Nanobody substitutions against a bacterial DUF995 protein

The target is a bacterial DUF995 domain-containing protein, possibly a single domain of it. Its site consists mostly of strands and loops rich in aromatic and acidic residues.

Target sequence: MNRTAAVLAFALLPGTGLAQDTPPLTAEAFEALVEGKTMDTHDQGGSYGVETFLPGRRAIWRDAVQCLEGTWRPQDDMICFDYIGEPWAYCWTYHDMGDALMGLYEGNPEAEPIMLYPTDSIVTCDGFLGA

Starting nanobody (VHH) sequence: QLQLVESGGGLVQAGGSLRLSCTASGRYLSMGWFRQGPGKEREFVARIRSLFGSIYYADSVKGRFTISRDNAKNTLYLQMNSLKSEDTAVYYCAATNGGDFGDSDDIDSWGKGTRVTVSS

Predicted complex (target, then binder):
Amino acid sequence: MNRTAAVLAFALLPGTGLAQDTPPLTAEAFEALVEGKTMDTHDQGGSYGVETFLPGRRAIWRDAVQCLEGTWRPQDDMICFDYIGEPWAYCWTYHDMGDALMGLYEGNPEAEPIMLYPTDSIVTCDGFLGA
Amino acid sequence: QLQLVESGGGLVQAGGSLRLSCTASGRYLSMGWFRQGPGKEREFVARIRSLFGSIYYADSVKGRFTISRDNAKNTLYLQMNSLKSEDTAVYYCAATNGGDFGDSDDIDSWGKGTRVTVSS
Repeated sequence: MNRTAAVLAFALLPGTGLAQDTPPLTAEAFEALVEGKTMDTHDQGGSYGVETFLPGRRAIWRDAVQCLEGTWRPQDDMICFDYIGEPWAYCWTYHDMGDALMGLYEGNPEAEPIMLYPTDSIVTCDGFLGA
Repeated sequence: QLQLVESGGGLVQAGGSLRLSCTASGRYLSMGWFRQGPGKEREFVARIRSLFGSIYYADSVKGRFTISRDNAKNTLYLQMNSLKSEDTAVYYCAATNGGDFGDSDDIDSWGKGTRVTVSS
């Protein structure tokens, strides 16, 4: 199944008025796209972390300073992440852009979007980076 | 509604260090610092995403300033080293759940500011 990322982050196309009209992914659709993969997460400054998605709606987040294990769950039209040791959940709407997923924090179209690019890697918190 | 409270400002000699703190009363995706020097507009200094650790610095402070966050205390820190007279400013804690953090118009909440004076 071919996925084409024709859409850059919302802020990269000024003056076009590009609105993300794609409906949010359901939990089942999100799961089918991410399970078994590591998603390389970008904002306007490029890649800043990766998230590995495992069976049972489990997730492992890793960036330059931390590695967190958690789970995700649907809430309304959002996907909410609960990480062990963190005081609150983070909730997003995700939108299939072809070769990437676009995430909007709490579904806010004015928010700086994130972009998730699939990779073949699997990341764990085992080893030498602060676990 | 949501509050940001800064502390740690003061008078310091050039070459010295200060550590600013900002405690938030609520959840934000991104937190960071802006500063406003005498006769200047408010400018971006640094930001960090609360959970995911995405960190950006203005070019003028890279290598000298370090932003960090203690999520359990909902507290943001700015360690300022090798201070210069041009770092003299009121430093504002800022937070947003959306928008471009580098643009002051996109900030959802501001602190009242803490003054930093760097004497030569």

Residues are numbered sequentially along each chain, without an antibody numbering scheme. All structures are predictions, and effects on binding are computed from their interfaces rather than measured. Each variant is built on and compared with the reference, the best design up to that point.

1. L51P changes the binder's second antigen-binding loop, CDR2. The starting design has no reliable placement on the target, so L51 has no assignable contacts. Predicted binding is essentially unchanged. The variant cannot be placed either, and the starting design remains the reference.

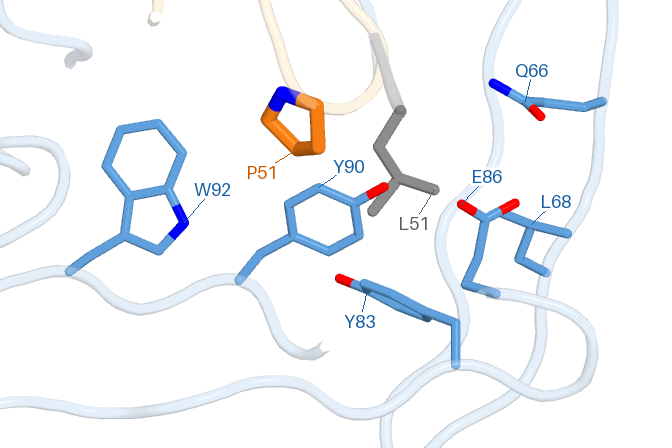
L51P, with the old side chain in gray, the new one in orange, and target residues including Y83, Y90 and W92 in blue. Dashes in these pictures mark polar contacts in a single prediction; the text follows the consensus of the predictions, so the two can differ.

2. R49S shortens another CDR2 residue whose contacts are unknown. Predicted binding is improved, and this variant becomes the reference. The binder now has a defined position, with S49 just reaching target D43 and E112. Arginine might seem suited to these acids, but its bulk may keep the loop from settling.

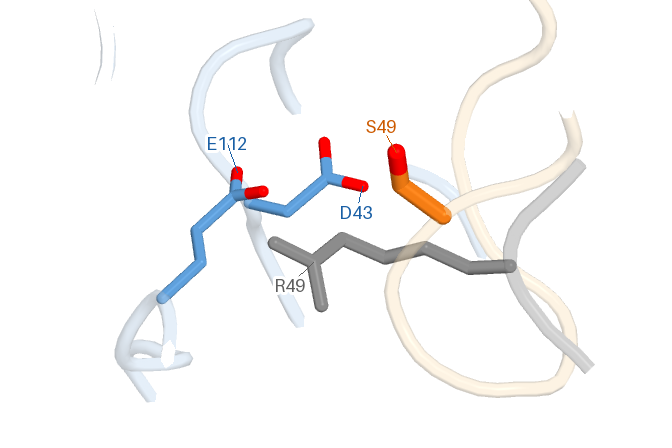
R49S beside target D43 and E112.

3. R27N, F52Y and D105N alter all three CDRs. Binder R27 lies against target W88 and Y90, binder F52 rests on target W61, L68 and Y90, and binder D105 has no consistent partner. Predicted binding is sharply reduced, and the placement becomes uncertain. Lost arginine packing or a hydroxyl forced into a hydrophobic patch could be responsible.

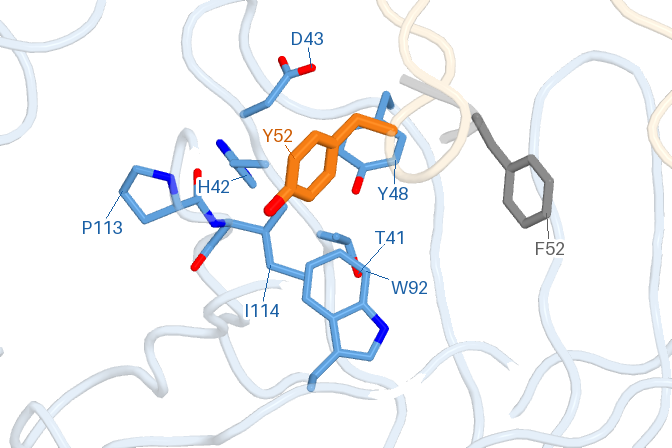
F52Y with target residues including D43, Y48 and W92.

4. S104P replaces a CDR3 serine that makes no lasting contact with the target. Predicted binding stays about the same. The proline finds no partner either, although binder L29 gains packing against target A111. The substitution is not kept.

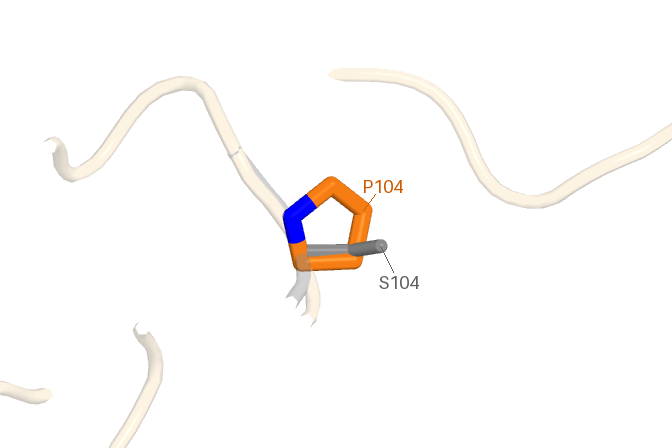
S104P, with no target residue near enough to be drawn.

5. L29N puts a polar amide in CDR1, where the leucine leans on target Y105. The result is a large reduction in predicted binding, with no dependable docked arrangement. In this reference, hydrophobic contact with the tyrosine ring may help hold the loop in place.

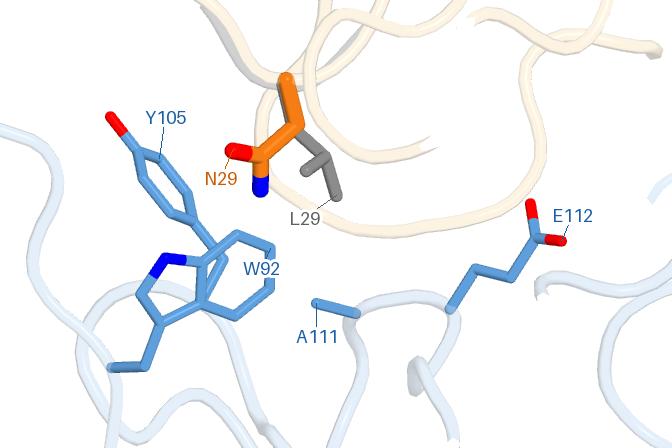
L29N near target W92, Y105, A111 and E112.

6. L51P returns, now with binder L51 seated against target Y90, W92 and Y105. Predicted binding is roughly unchanged, and the reference stands. Proline keeps the contacts with Y90 and Y105. Binder L29 gains target A111 and binder F52 gains target Y83, while binder S50 loses its hydrogen bond to target D43 and its packing against target Y48. The gains and losses plausibly cancel.

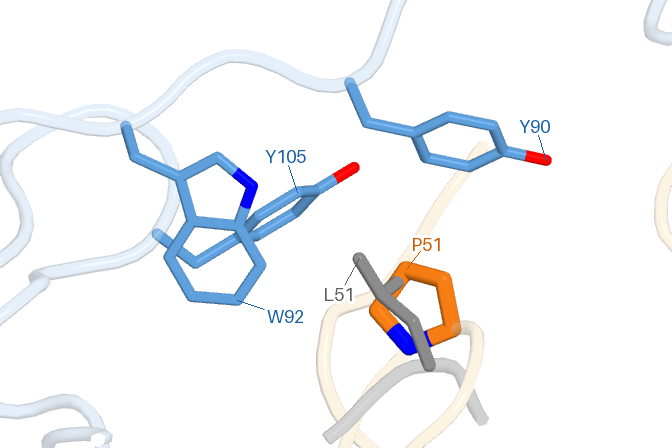
L51P against target Y90, W92 and Y105.

7. G26I, S49M, L51V and G99P come together. Binder G26 has no stable contact, S49 grazes target D43 and E112, L51 meets target Y90, W92 and Y105, and G99 forms a backbone-to-backbone hydrogen bond with target E110. Predicted binding is greatly reduced, leaving no trustworthy pose. Proline lacks a backbone amide hydrogen and could disrupt that bond, while methionine restores bulk at 49, but neither effect is isolated.

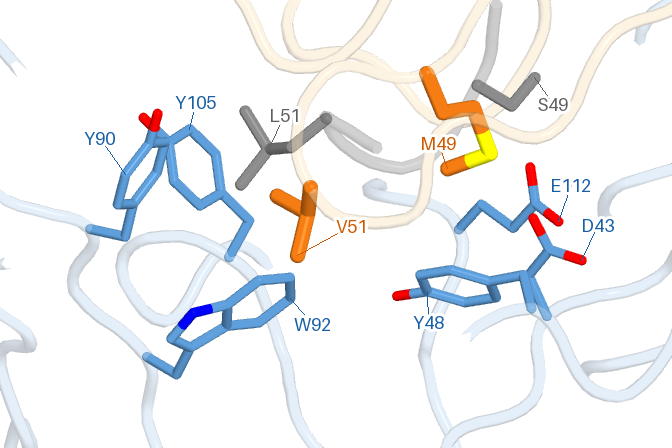
L51V and S49M with target residues including D43, Y90, W92 and E112.

8. Y28T, L29N, L51P and D105E are combined. Binder Y28 and D105 lack regular partners, L29 contacts target Y105, and L51 contacts target Y90, W92 and Y105. The combination improves predicted binding, and all four substitutions carry forward. N29 and P51 keep their predecessors' partners, and T28 brushes target Y105. Binder R47 gains a salt bridge to target E112 and binder F52 reaches target Y83, while binder S50 loses its bond to target D43 and packing against Y48. Since L29N alone is harmful in variant 5, its effect appears to depend on the accompanying substitutions.

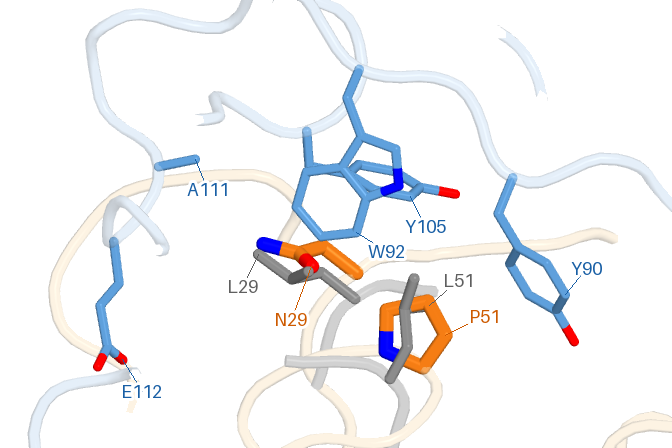
L51P and L29N with target residues including Y90, W92 and Y105.

9. The next substitutions are S50G, F52L, Y56L and G98E. Binder F52 nestles among target W61, L68, Y83 and Y90, and Y56 hydrogen-bonds to the backbone of target G45. Binder S50 skims target Y48 and W92, as G98 does target N108, E110 and A111. Predicted binding is much reduced, and no clear pose emerges. Losing the aromatic ring at 52 and the hydroxyl at 56 may both contribute.

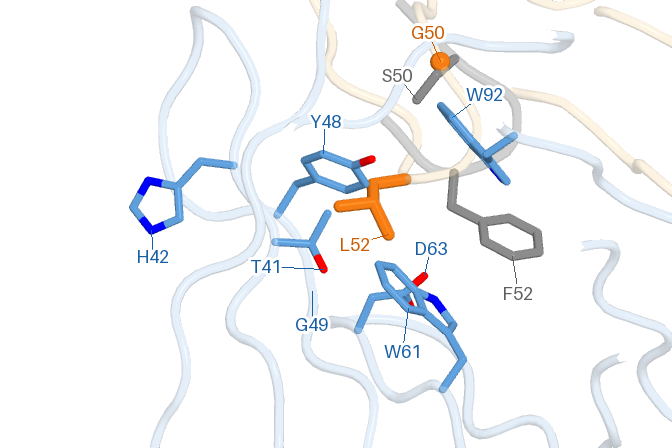
F52L and S50G with target residues including Y48, W61 and W92.

10. M31I introduces a branched side chain at the end of CDR1, where methionine has no persistent target contact. Predicted binding is improved, making this the reference. I31 also lacks a partner, but binder framework residue N71 now packs against and hydrogen-bonds to target E86. The benefit is probably indirect, perhaps through altered packing within the nanobody.

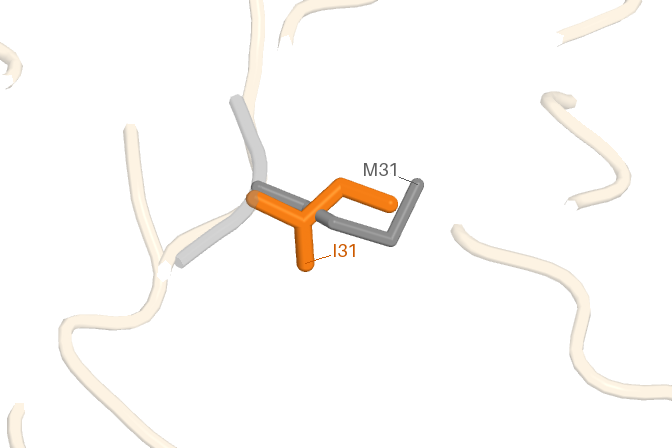
M31I, with no target residue within drawing distance.

11. R27W, N29R and Y56T each replace an interface residue. Binder R27 lies on target W88, hydrogen-bonds to the backbone of A89 and forms a salt bridge with E106. Binder N29 contacts target Y105, and binder Y56 both packs against and hydrogen-bonds to target G45. Predicted binding is strongly reduced. W27 retains only the W88 packing, and T56 has no steady partner. R29 keeps Y105 and adds a hydrogen bond to the backbone of target E112, apparently too little to offset the lost polar contacts.

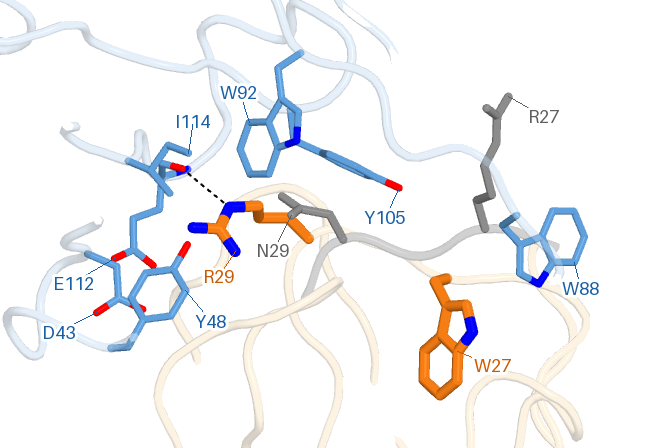
N29R and R27W with target residues including W88, Y105 and E112.

12. S30A, G98R and S104P change positions with little involvement at the interface: neither serine has a consistent contact, and G98 only grazes target N108, E110 and A111. Predicted binding is improved, and all three are kept. R98 packs against target E110, while binder N97 gains packing and a hydrogen bond to the backbone of target Y105. Arginine plausibly suits this acidic loop, although no salt bridge is seen and its contribution is not isolated.

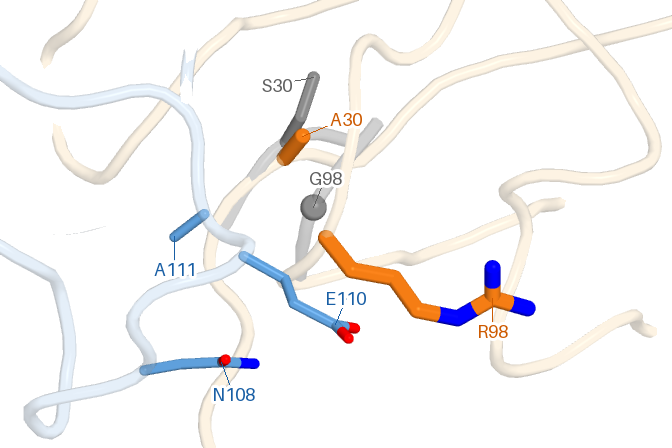
G98R and S30A with target N108, E110 and A111.

13. S50D, F52Y and Y56H all fall in or beside CDR2. Binder S50 lightly touches target D43, Y48, W92 and I114, F52 sits among target W61, Q66, L68, Y83, E86 and Y90, and Y56 bonds to the backbone of target G45. A steep reduction in predicted binding follows, and the pose becomes unreliable. Aspartate may repel target D43, and histidine may fall short of G45. F52Y is shared with variant 3, which makes it suspect without establishing it as the cause.

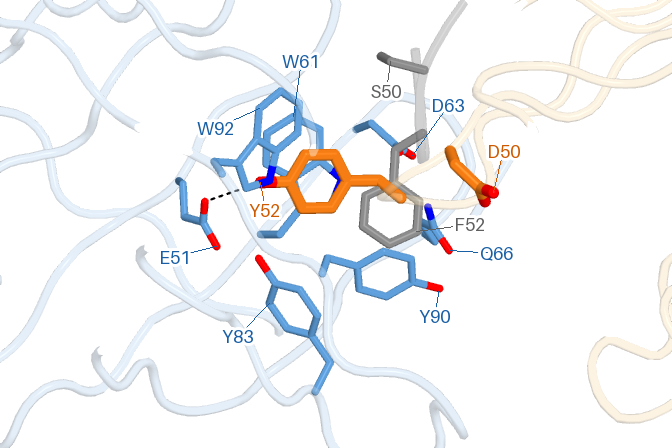
F52Y and S50D with target residues including W61, Y83, Y90 and W92.

14. R27V, G53W and E105Y remove two charges and enlarge a glycine. Binder R27 packs against target W88 and pairs with E106, binder G53 brushes target D43 and Y48, and binder E105 forms a salt bridge with target R3. Predicted binding is heavily reduced, with no credible placement. Losing these salt bridges and crowding CDR2 are both plausible causes.

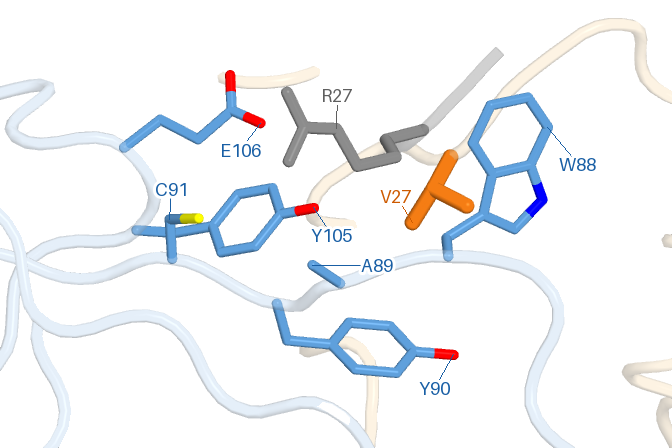
R27V with target residues including W88, A89 and E106.

15. R27Y, T28L, N29F and S50L make the binding face more hydrophobic. Binder R27 engages target W88 and E106, N29 and, faintly, T28 touch target Y105, and S50 skims target D43, Y48, W92 and I114. Predicted binding is reduced by a wide margin, and new contacts cannot be assigned. Despite the aromatic site, these side chains may fit poorly, and tyrosine cannot replace arginine's charge.

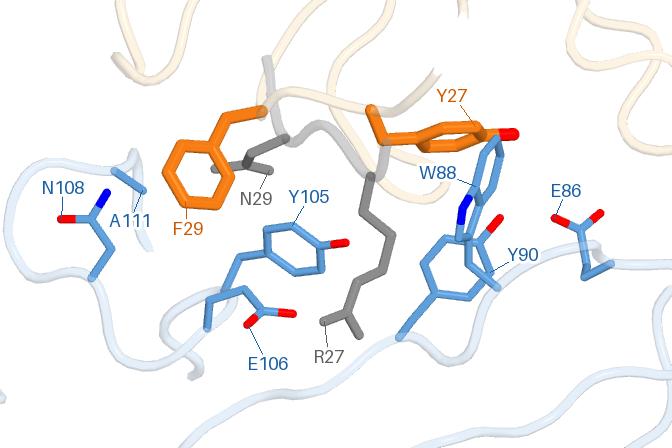
R27Y and N29F with target residues including W88, Y105 and E106.

16. F52M, G53I, S54I and D106Y change a stretch of CDR2 and one CDR3 residue. Binder F52 occupies the patch around target W61, Y83 and Y90, and S54 hydrogen-bonds to target D43 through both backbone and side chain. Binder G53 just reaches target D43 and Y48, as D106 does target R3. Predicted binding is severely reduced, and the binder has no well-defined position. Loss of the ring and the serine hydroxyl, along with added bulk, could explain this.

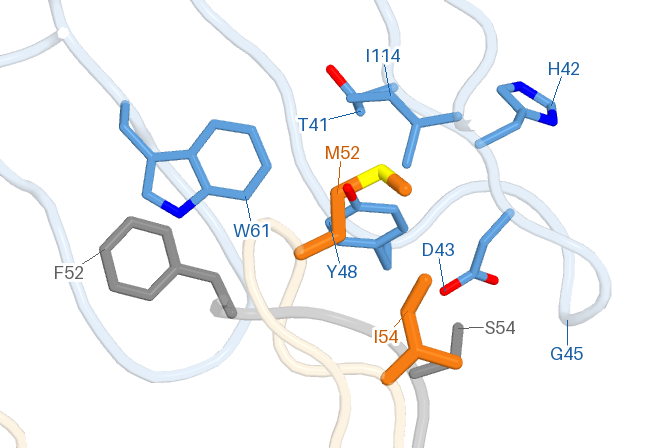
F52M and S54I with target residues including D43, Y48 and W61.

The best design is variant 12, which carries Y28T, L29N, S30A, M31I, R49S, L51P, G98R, S104P and D105E. Its predicted binding is greatly improved over the start, and its interface is modelled with confidence.

Final sequence: QLQLVESGGGLVQAGGSLRLSCTASGRTNAIGWFRQGPGKEREFVARISSPFGSIYYADSVKGRFTISRDNAKNTLYLQMNSLKSEDTAVYYCAATNRGDFGDPEDIDSWGKGTRVTVSS

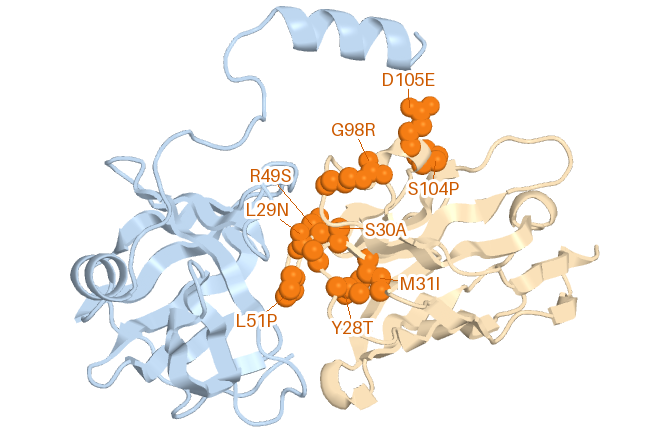
The whole final complex, with the target in pale blue, the binder in pale orange, and side chains that differ from the start as orange spheres.

The predictions favor a compact hydrophobic center surrounded by polar contacts. At the center, binder F52 fills the patch around target W61, L68, Y83 and Y90, while proline or leucine at 51 meets target Y90, W92 and Y105. Beside them, the hydroxyl-bearing binder residues S54 and Y56 bond to target D43 and G45, respectively. Arginine at binder position 27 supplies both packing against target W88 and a charge for E106.

Around the edge, binder N29 and N97 contact target Y105, binder N71 bonds to target E86, and binder R98 and the G99 backbone engage target E110. The binder's acidic D103 and E105 pair with target R3. Only serine at 49 and isoleucine at 31 improve predicted binding as single substitutions, and asparagine at 29 is favored only in combination.

The predictions argue against bulk at binder positions 49 and 53, an acidic or larger residue at 50, and replacement of R27, F52, S54, Y56 or G99. Most of these cautions come from variants with several substitutions, so the cost of each alone remains uncertain.